Fitting a nanobody to the helical face of LYR motif-containing protein 2

The surface covered by this nanobody is largely helical, with aromatic and aliphatic side chains, several of them methionines, lying among acidic ones. It belongs to LYR motif-containing protein 2 from Kickxellaceae, and the sequence used may represent one domain of that protein.

Target sequence: MHCTLRLATIAATKPPPLSFQQFIQRGKVIAMYRKYMRLTKRIPDKNDKREMRQWIRGDFDRYRSETDAQKIEVLLAQATRQYKEMESGMFSML

Starting nanobody sequence: QVQLVESGGGLVQAGDSLRLSCAASGRTFSFYSMGWFRQALGKEREFVAVIMWIGGSTYYTDSVKGRFTISRDNAKNTVYLQMNSLKPEDTAVYYCARRNGFLALGLDDPELYDYWGQGTQVTVSS

A model of the two together, with the target as the first chain:
């Protein structure tokens, strides 16, 4: 059963103390989510923008189920690479 | 509602090549990562390849690296799988699938693909 926690509110539903590493890492995930959402503002078509924002939300919600700090760092690096590709290439295709 | 239709399968000999095509209907093909899965008789469906919608980054399962190439033609709403140096182990029904999401996370997880084609049979005889 998946927790229904949103990435924008990652801190909300399970209050055991986070390690310092987990706390910092949560901040990185939220910051990456915000970067992606900001990028979608550049999409001119309202329906494409809405669909893209839904995908971003879904992908980052799936990160929430991962608890291994090393795996999360790998996923953050992948998200950063995809962000650069999206920023440099995507908007020339729209 | 998206429809995916695979074609290009058939019976070939080991060492031969085949090119599979997947025609997609729907208005947002260029915004979706597209993948190929395969399912051999009596086995679970397994990931073969995916092409990301931005940048065209491609990812492959280890057993097909260097032999298979995924590509896409957004103008034709079509994704391709070029399969070279085919082996009997490649015998399977090949499915095209549309990925729900665009981050490189869980690329091999079939649950992250929301539309599937009906499949095309590839049979490789020795």
């Amino acid at each position: 059963m998946h927790c229904t926690l949103r990435l924008a509110t990652i801190a909300a539903t399970k209050p055991p103390p986070l390690s310092f590493q987990q706390f910092i890492q949560r901040g990185k995930v939220i910051a990456m989510y915000r970067k992606y959402m900001r990028l979608t503002k550049r999409i001119p078509d309202k329906n494409d923008k809405r669909e893209m924002r839904q995908w971003i939300r879904g992908d980052f919600d799936r990160y929430r189920s991962e608890t291994d700090a090393q795996k999360i760092e790998v996923l953050l690096a992948q998200a950063t690479r995809q962000y650069k590709e999206m920023e440099s290439g995507m908007f020339s295709m729209l | 509602q998206v429809q995916l239709v695979e074609s290009g399968g058939g019976l070939v000999q080991a060492g031969d090549s085949l090119r599979l095509s997947c025609a997609a209907s729907g208005r947002t093909f260029s915004f979706y990562s597209m993948g190929w899965f395969r399912q051999a008789l009596g086995k679970e469906r397994e990931f073969v390849a995916v092409i990301m919608w931005i940048g065209g980054s491609t990812y492959y399962t280890d057993s097909v690296k260097g032999r298979f190439t995924i590509s896409r033609d957004n103008a034709k709403n079509t994704v391709y799988l070029q399969m070279n140096s085919l082996k009997p182990e490649d015998t399977a029904v090949y499915y095209c699938a549309r990925r729900n999401g665009f981050l490189a996370l869980g690329l091999d997880d079939p649950e992250l693909y929301d539309y599937w084609g009906q499949g095309t049979q590839v049979t490789v005889s020795s």

Residues are numbered sequentially along each chain, not by an antibody convention. Every structure here, and every gain, loss or neutral effect, is a computational estimate rather than a measurement.

At the outset, the nanobody's CDR1 loop lies by target Asp48, Glu51 and Trp55, and CDR2 reaches Met52, Glu85, Met86 and Met90. CDR3 covers a mostly hydrophobic patch that includes target Tyr36, Ile56 and Phe60, while its backbone hydrogen-bonds to Asp59. Each step makes one substitution in the baseline, the best nanobody so far, and is judged against it.

Valine in place of Phe102, in CDR3, gives a predicted gain. The phenylalanine contacts target Tyr36, Met52, Trp55, Ile56 and Met86. Valine gives up Trp55 and Met86 but keeps the rest, along with the backbone hydrogen bond to Asp59, and nanobody Arg98 now rests against Trp55. A smaller hydrophobic group may let the loop settle more comfortably. Val102 joins the baseline.

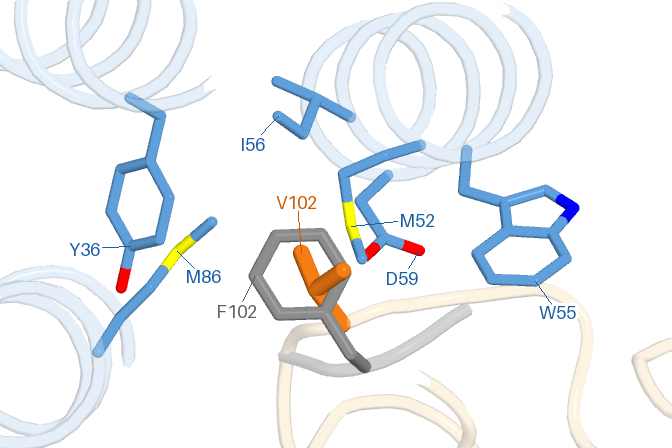
Valine in place of Phe102 near target Tyr36, Trp55 and Ile56, with the old side chain gray, the new one orange and target residues blue. Each close-up shows one of several predicted models, with close polar atoms joined by dashes; the text counts only contacts that most of the models share.

Serine in place of Arg99, also in CDR3, is predicted to be severely damaging. The arginine only grazes target Trp55, yet without it the nanobody cannot be placed reliably on the target. So slight a contact does not explain the loss, and the substitution is discarded.

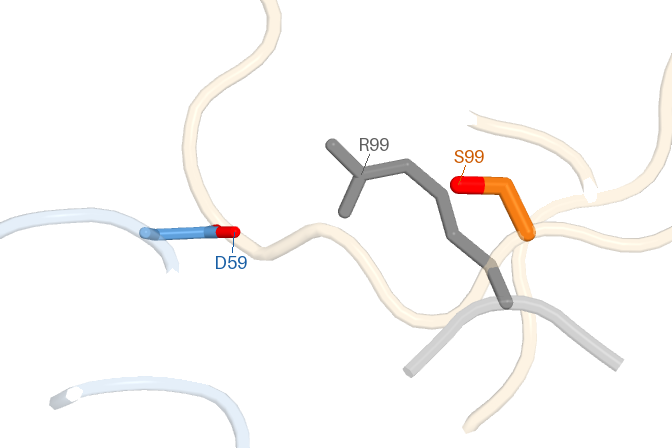
Serine in place of Arg99, with target Asp59.

In CDR1, tyrosine in place of Phe31 is predicted to be tolerated, with little change either way. In the current baseline the phenylalanine lies against target Ile43, Met52, Met90 and Met93. Tyrosine retains Met52 and exchanges the others for Asp48, as might suit a ring bearing a polar hydroxyl. Phe31 stays.

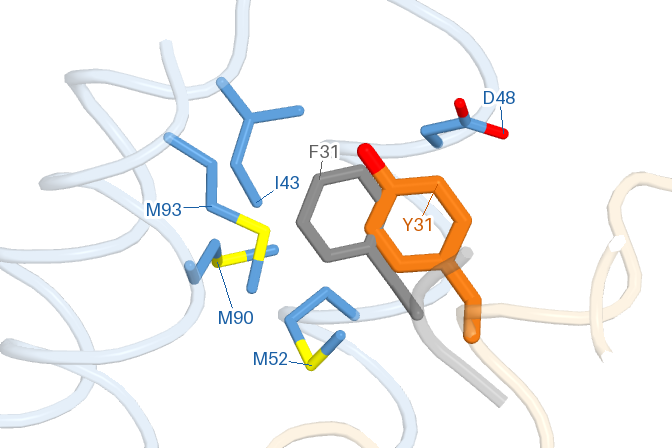
Tyrosine in place of Phe31, among target Ile43, Asp48, Met52, Met90 and Met93.

Phenylalanine in place of Trp53, in CDR2, is predicted to be advantageous. Both rings contact target Met52 and Met86, so the visible differences lie elsewhere. Nanobody Thr28 gains a hydrogen bond to target Asp48, Phe31 reaches that same aspartate, and Val102 meets Trp55. The smaller ring perhaps allows the neighboring loops to sit closer, and it is carried forward.

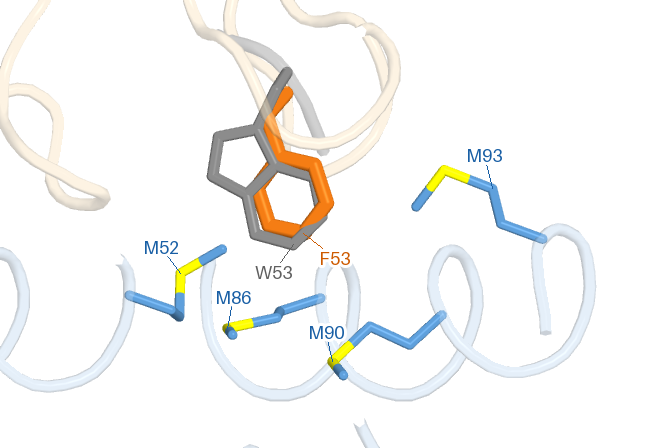
Phenylalanine in place of Trp53, beside target Met52 and Met86.

Aspartate in place of Asn100, in CDR3, brings a large predicted loss. The asparagine brushes target Trp55 and Arg62. Aspartate presses more closely on Trp55, but nanobody Arg98 loses its contact with that ring, and Thr28 loses its hydrogen bond to target Asp48. Added negative charge may be unwelcome near this acidic surface. The baseline keeps Asn100.

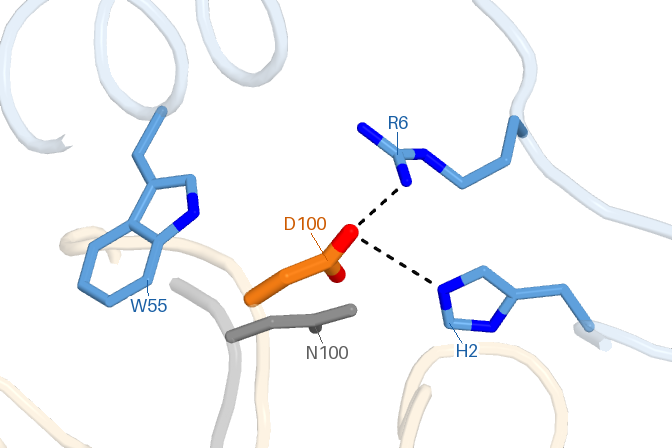
Aspartate in place of Asn100, with target His2, Arg6 and Trp55.

Glycine in place of Leu103, in CDR3, is predicted to be highly damaging. The leucine nestles among target Tyr36, Asp59, Phe60, Tyr63, Ala79 and Gln82, and its backbone hydrogen-bonds to Asp59. With glycine, no dependable binding arrangement emerges. Removing the side chain probably empties a hydrophobic pocket and also loosens the loop, so leucine is retained.

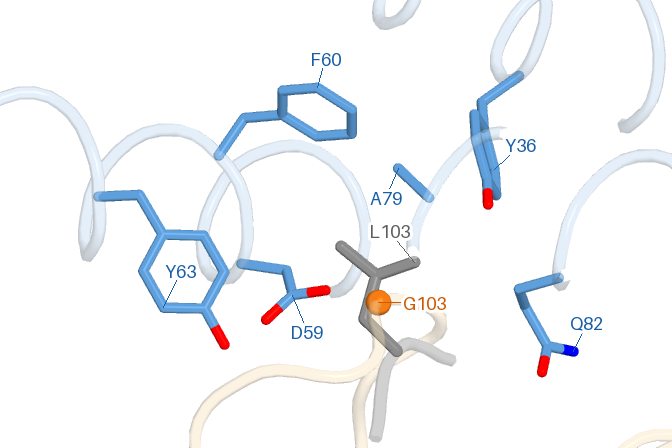
Glycine in place of Leu103, surrounded by target Tyr36, Asp59, Phe60 and Tyr63.

The predicted effect of arginine in place of Ser57, in CDR2, is about neutral. Serine scarcely reaches target Glu85, whereas arginine lies along it and forms a salt bridge, though it also approaches the positive charge of target Arg81. Meanwhile nanobody Leu105 gains contact with target Gln78, and Leu103 loses Tyr63. These effects may cancel, and the baseline is unchanged.

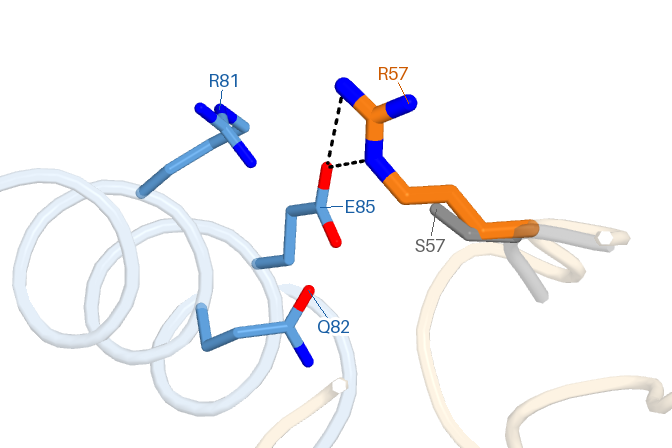
Arginine in place of Ser57, near target Arg81, Gln82 and Glu85.

Asparagine in place of Leu103 produces a large predicted loss. The leucine's seat against target Tyr36, Phe60 and Ala79 gives way to an uncertain placement of the whole nanobody. Asparagine is close to leucine in size, so the result suggests that this pocket needs nonpolar character as well as volume. Leu103 remains.

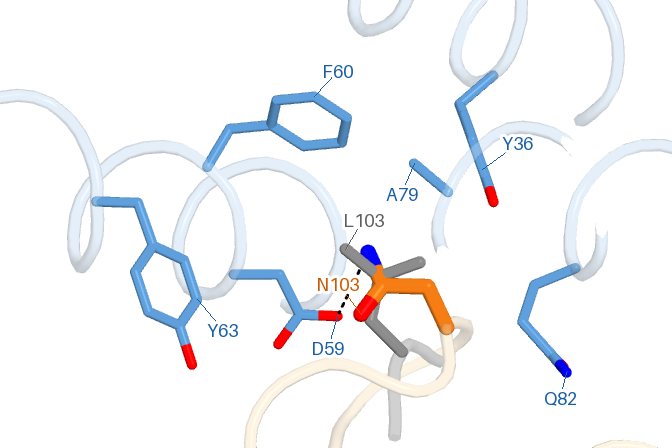
Asparagine in place of Leu103, with target Tyr36, Phe60, Ala79 and Gln82.

Isoleucine in place of Phe53 is predicted to be damaging. Where the ring rests on target Met52 and Met86, isoleucine only skims Met52. The contacts that arrived with phenylalanine also vanish: those of nanobody Thr28 and Phe31 with target Asp48, and of Val102 with Trp55. Shrinking this residue evidently helps only so far, and a single flat ring seems to suit the methionines. Phe53 is kept.

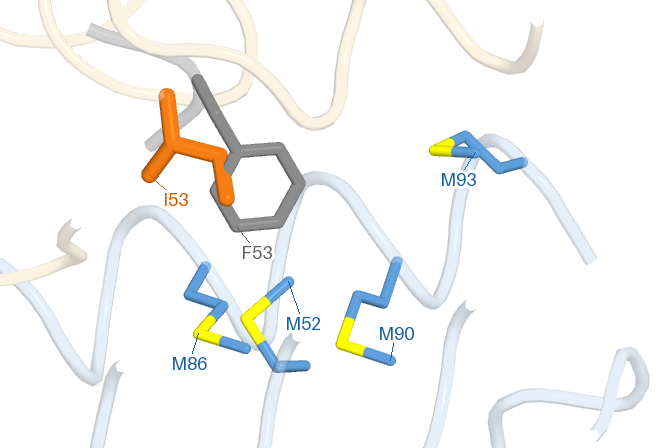
Isoleucine in place of Phe53, facing target Met52, Met86, Met90 and Met93.

With alanine in place of Arg99, the predicted loss is large. As with serine, a faint touch on target Trp55 is replaced by a complex too uncertain to interpret. The arginine may support the shape of CDR3 or supply useful positive charge, but its contacts establish neither explanation. It stays in the baseline.

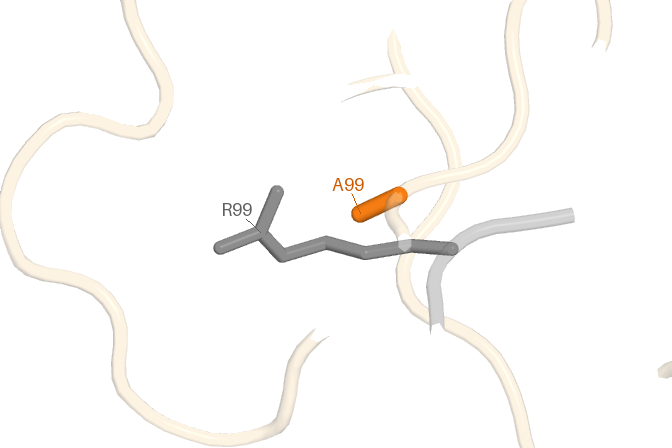
Alanine in place of Arg99, with no target residue near enough to be drawn.

Methionine in place of Val102 leads to a predicted loss. Valine now contacts target Tyr36, Trp55 and Ile56, with backbone hydrogen bonds to Asp59 and Gln82. Methionine preserves those bonds but trades Trp55 for Met52 and Met86. Elsewhere, nanobody Arg27 gains a salt bridge to target Asp45, while Phe31 leaves Asp48. As with the original phenylalanine, a longer reach appears to be a poorer fit, and valine is retained.

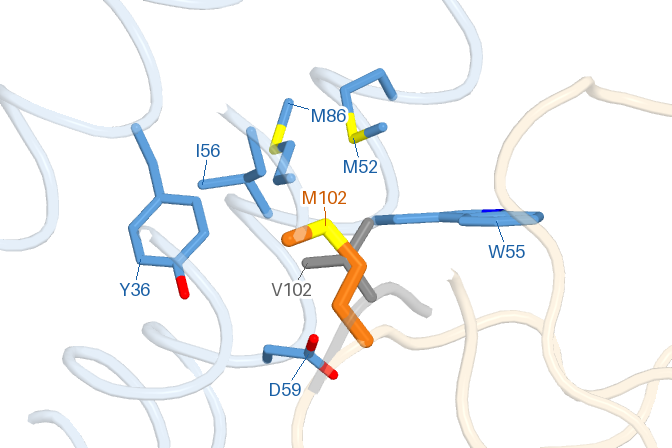
Methionine in place of Val102, among target Tyr36, Met52, Trp55, Ile56 and Met86.

Glutamate in place of Leu103 is predicted to be severely damaging. It would put a negative charge where leucine meets target Tyr36 and Phe60, right beside Asp59, and the modelled complex becomes unreliable. The cost of burying a charge and repulsion from the aspartate are both plausible causes. The substitution is rejected.

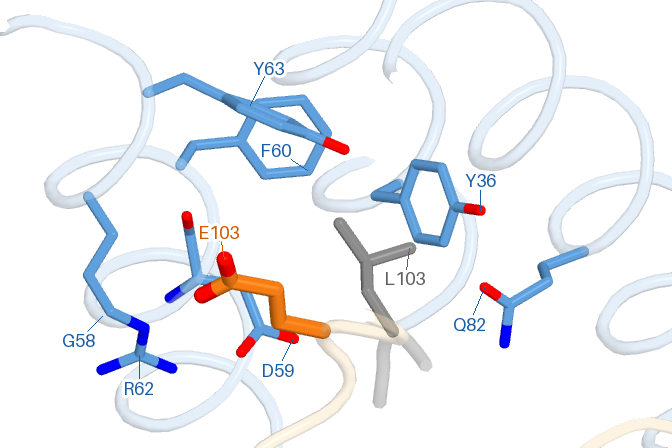
Glutamate in place of Leu103, overlaid on the baseline's pose near target Tyr36, Asp59, Phe60 and Arg62.

A substitution of methionine in place of Arg98, in CDR3, causes a large predicted loss. The arginine forms a salt bridge with target Glu51 and lies against Trp55. Methionine could offer nonpolar contact to the ring but cannot pair with the glutamate, and the variant finds no well-defined position. The charge therefore seems important, and Arg98 is kept.

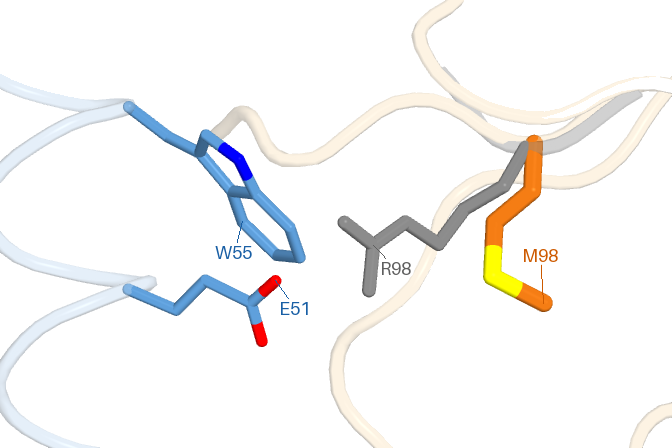
Methionine in place of Arg98, overlaid on the baseline's pose beside target Glu51 and Trp55.

Threonine in place of Ser30, in CDR1, is predicted to be damaging. Either residue contacts target Met93, but with threonine, nanobody Thr28 loses its hydrogen bond to target Asp48 and Val102 parts from Trp55. The extra methyl group may shift the way the nanobody sits. Serine remains.

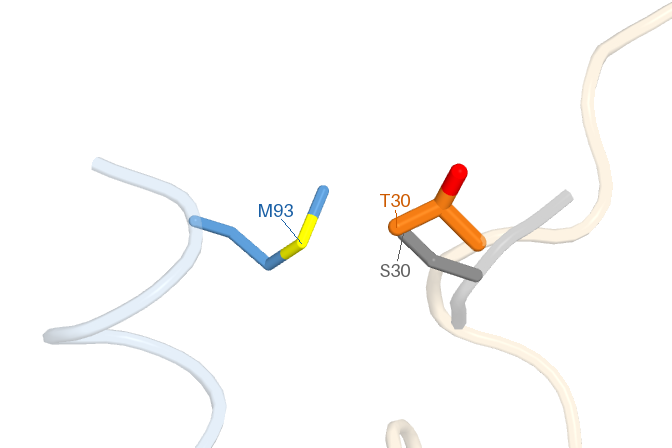
Threonine in place of Ser30, next to target Met93.

For glutamine in place of Val102, the result is a large predicted loss. Valine's fit against target Tyr36, Trp55 and Ile56 is lost to a complex with no trustworthy geometry. Glutamine resembles methionine in length, yet methionine still yields a defined interface, which points to the polar amide as the likely difficulty. Val102 stays.

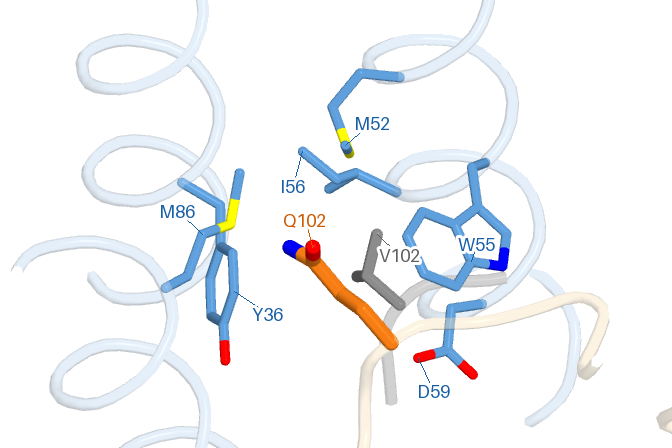
Glutamine in place of Val102, with target Tyr36, Trp55, Ile56 and Asp59.

Arginine in place of Gly101, in CDR3, yields a large predicted gain. Glycine makes only glancing contact with target Trp55 and Asp59, while arginine lies across Gly58 and Asp59. Its positive charge may complement the acidic surroundings, although no salt bridge is seen. The loop also adjusts: nanobody Leu105 gains target Gln78, Leu103 leaves Tyr63, and Ala104 loses a backbone hydrogen bond to Gln78. Arg101 enters the baseline.

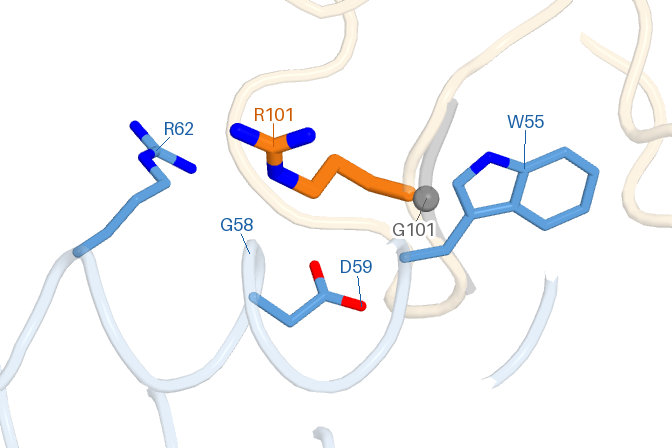
Arginine in place of Gly101, near target Trp55, Gly58, Asp59 and Arg62.

Leucine in place of Arg101 is predicted to be highly damaging. Without the arginine over target Gly58 and Asp59, this variant cannot be positioned with confidence, even though the earlier glycine version could. Bulk alone thus seems insufficient, and a branched, nonpolar group may sit poorly by the aspartate. The baseline keeps arginine.

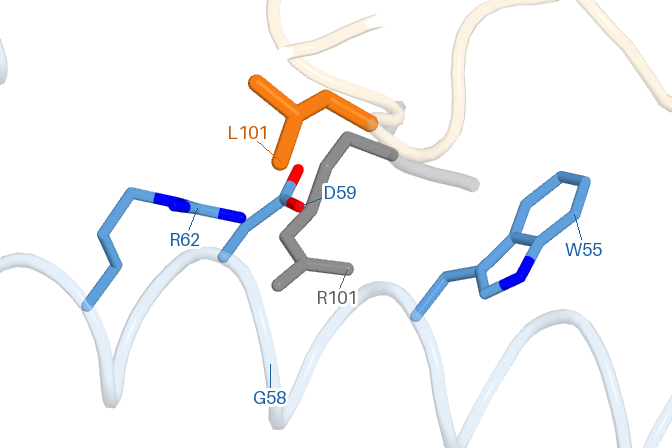
Leucine in place of Arg101, near target Trp55, Gly58, Asp59 and Arg62.

Tyrosine in place of Asn100 gives a predicted loss. It turns a marginal contact with target Trp55 into a fuller one, and nanobody Asp114 is no longer close to the like charge of target Glu51. Both changes look helpful, so the contacts do not account for the outcome. As with aspartate, closer contact with Trp55 from this position brings no net benefit, and Asn100 remains.

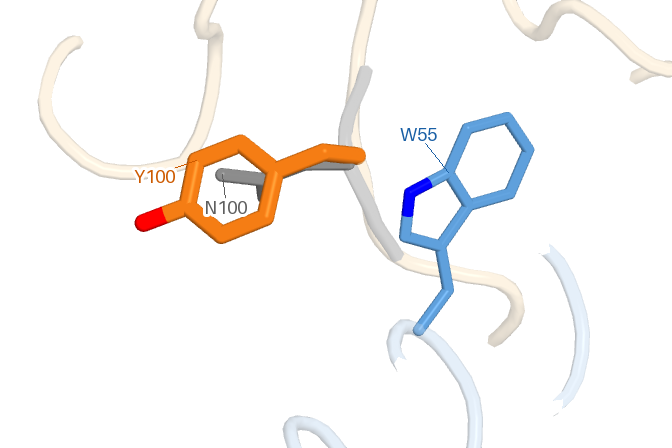
Tyrosine in place of Asn100, beside target Trp55.

Serine in place of Val102 is predicted to be severely damaging. In this baseline, valine rests on target Trp55 and Ile56 while its backbone bonds to Asp59 and Gln82. With serine, the nanobody's placement is unresolved. Smallness is apparently not enough, since both polar residues tried here fare badly whatever their length. Valine is retained.

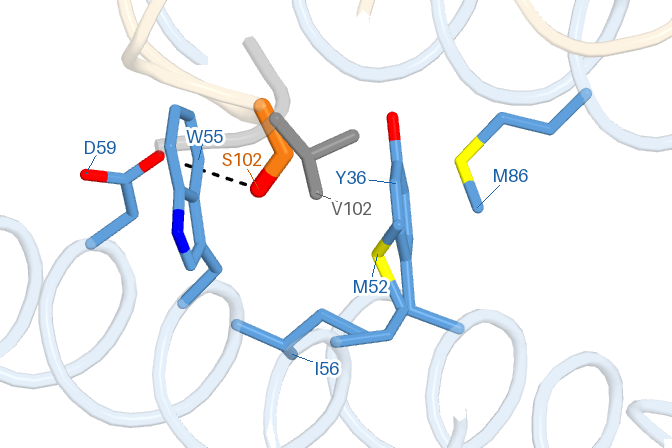
Serine in place of Val102, with target Tyr36, Trp55, Ile56 and Asp59.

The best design overall carries phenylalanine in place of Trp53, arginine in place of Gly101 and valine in place of Phe102. It shows a large predicted gain over the starting nanobody, and its interface is modelled with confidence.

Final nanobody sequence: QVQLVESGGGLVQAGDSLRLSCAASGRTFSFYSMGWFRQALGKEREFVAVIMFIGGSTYYTDSVKGRFTISRDNAKNTVYLQMNSLKPEDTAVYYCARRNRVLALGLDDPELYDYWGQGTQVTVSS

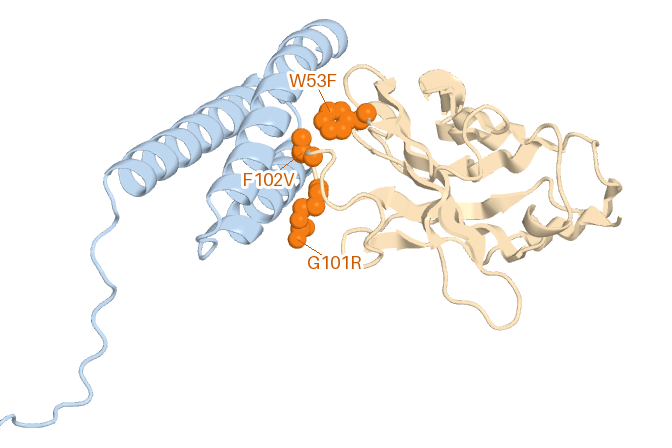
The whole final complex, with the target pale blue, the nanobody pale orange and the side chains that differ from the start as orange spheres.

The predictions favor an interface centered on CDR3. Nanobody position 103 calls for a hydrophobic side chain such as leucine against target Tyr36, Phe60 and Ala79, and position 102 for a compact nonpolar one such as valine against Trp55 and Ile56. The backbone of this stretch hydrogen-bonds to target Asp59 and Gln82. Around it, arginine is favored at nanobody position 98, paired with target Glu51, at 101, over Gly58 and Asp59, and at 99, for reasons the contacts leave open. The other loops cover the target's methionines, with phenylalanine preferred at 53, either phenylalanine or tyrosine acceptable at 31, and serine preferred to threonine at 30.

The predictions disfavor polar side chains at nanobody positions 102 and 103, glycine at 103, extra bulk at 102, removal of any of those arginines, and aspartate or tyrosine in place of Asn100. They also caution against judging a substitution by a new salt bridge or a closer contact alone, because on this surface a local addition often comes with a loss elsewhere.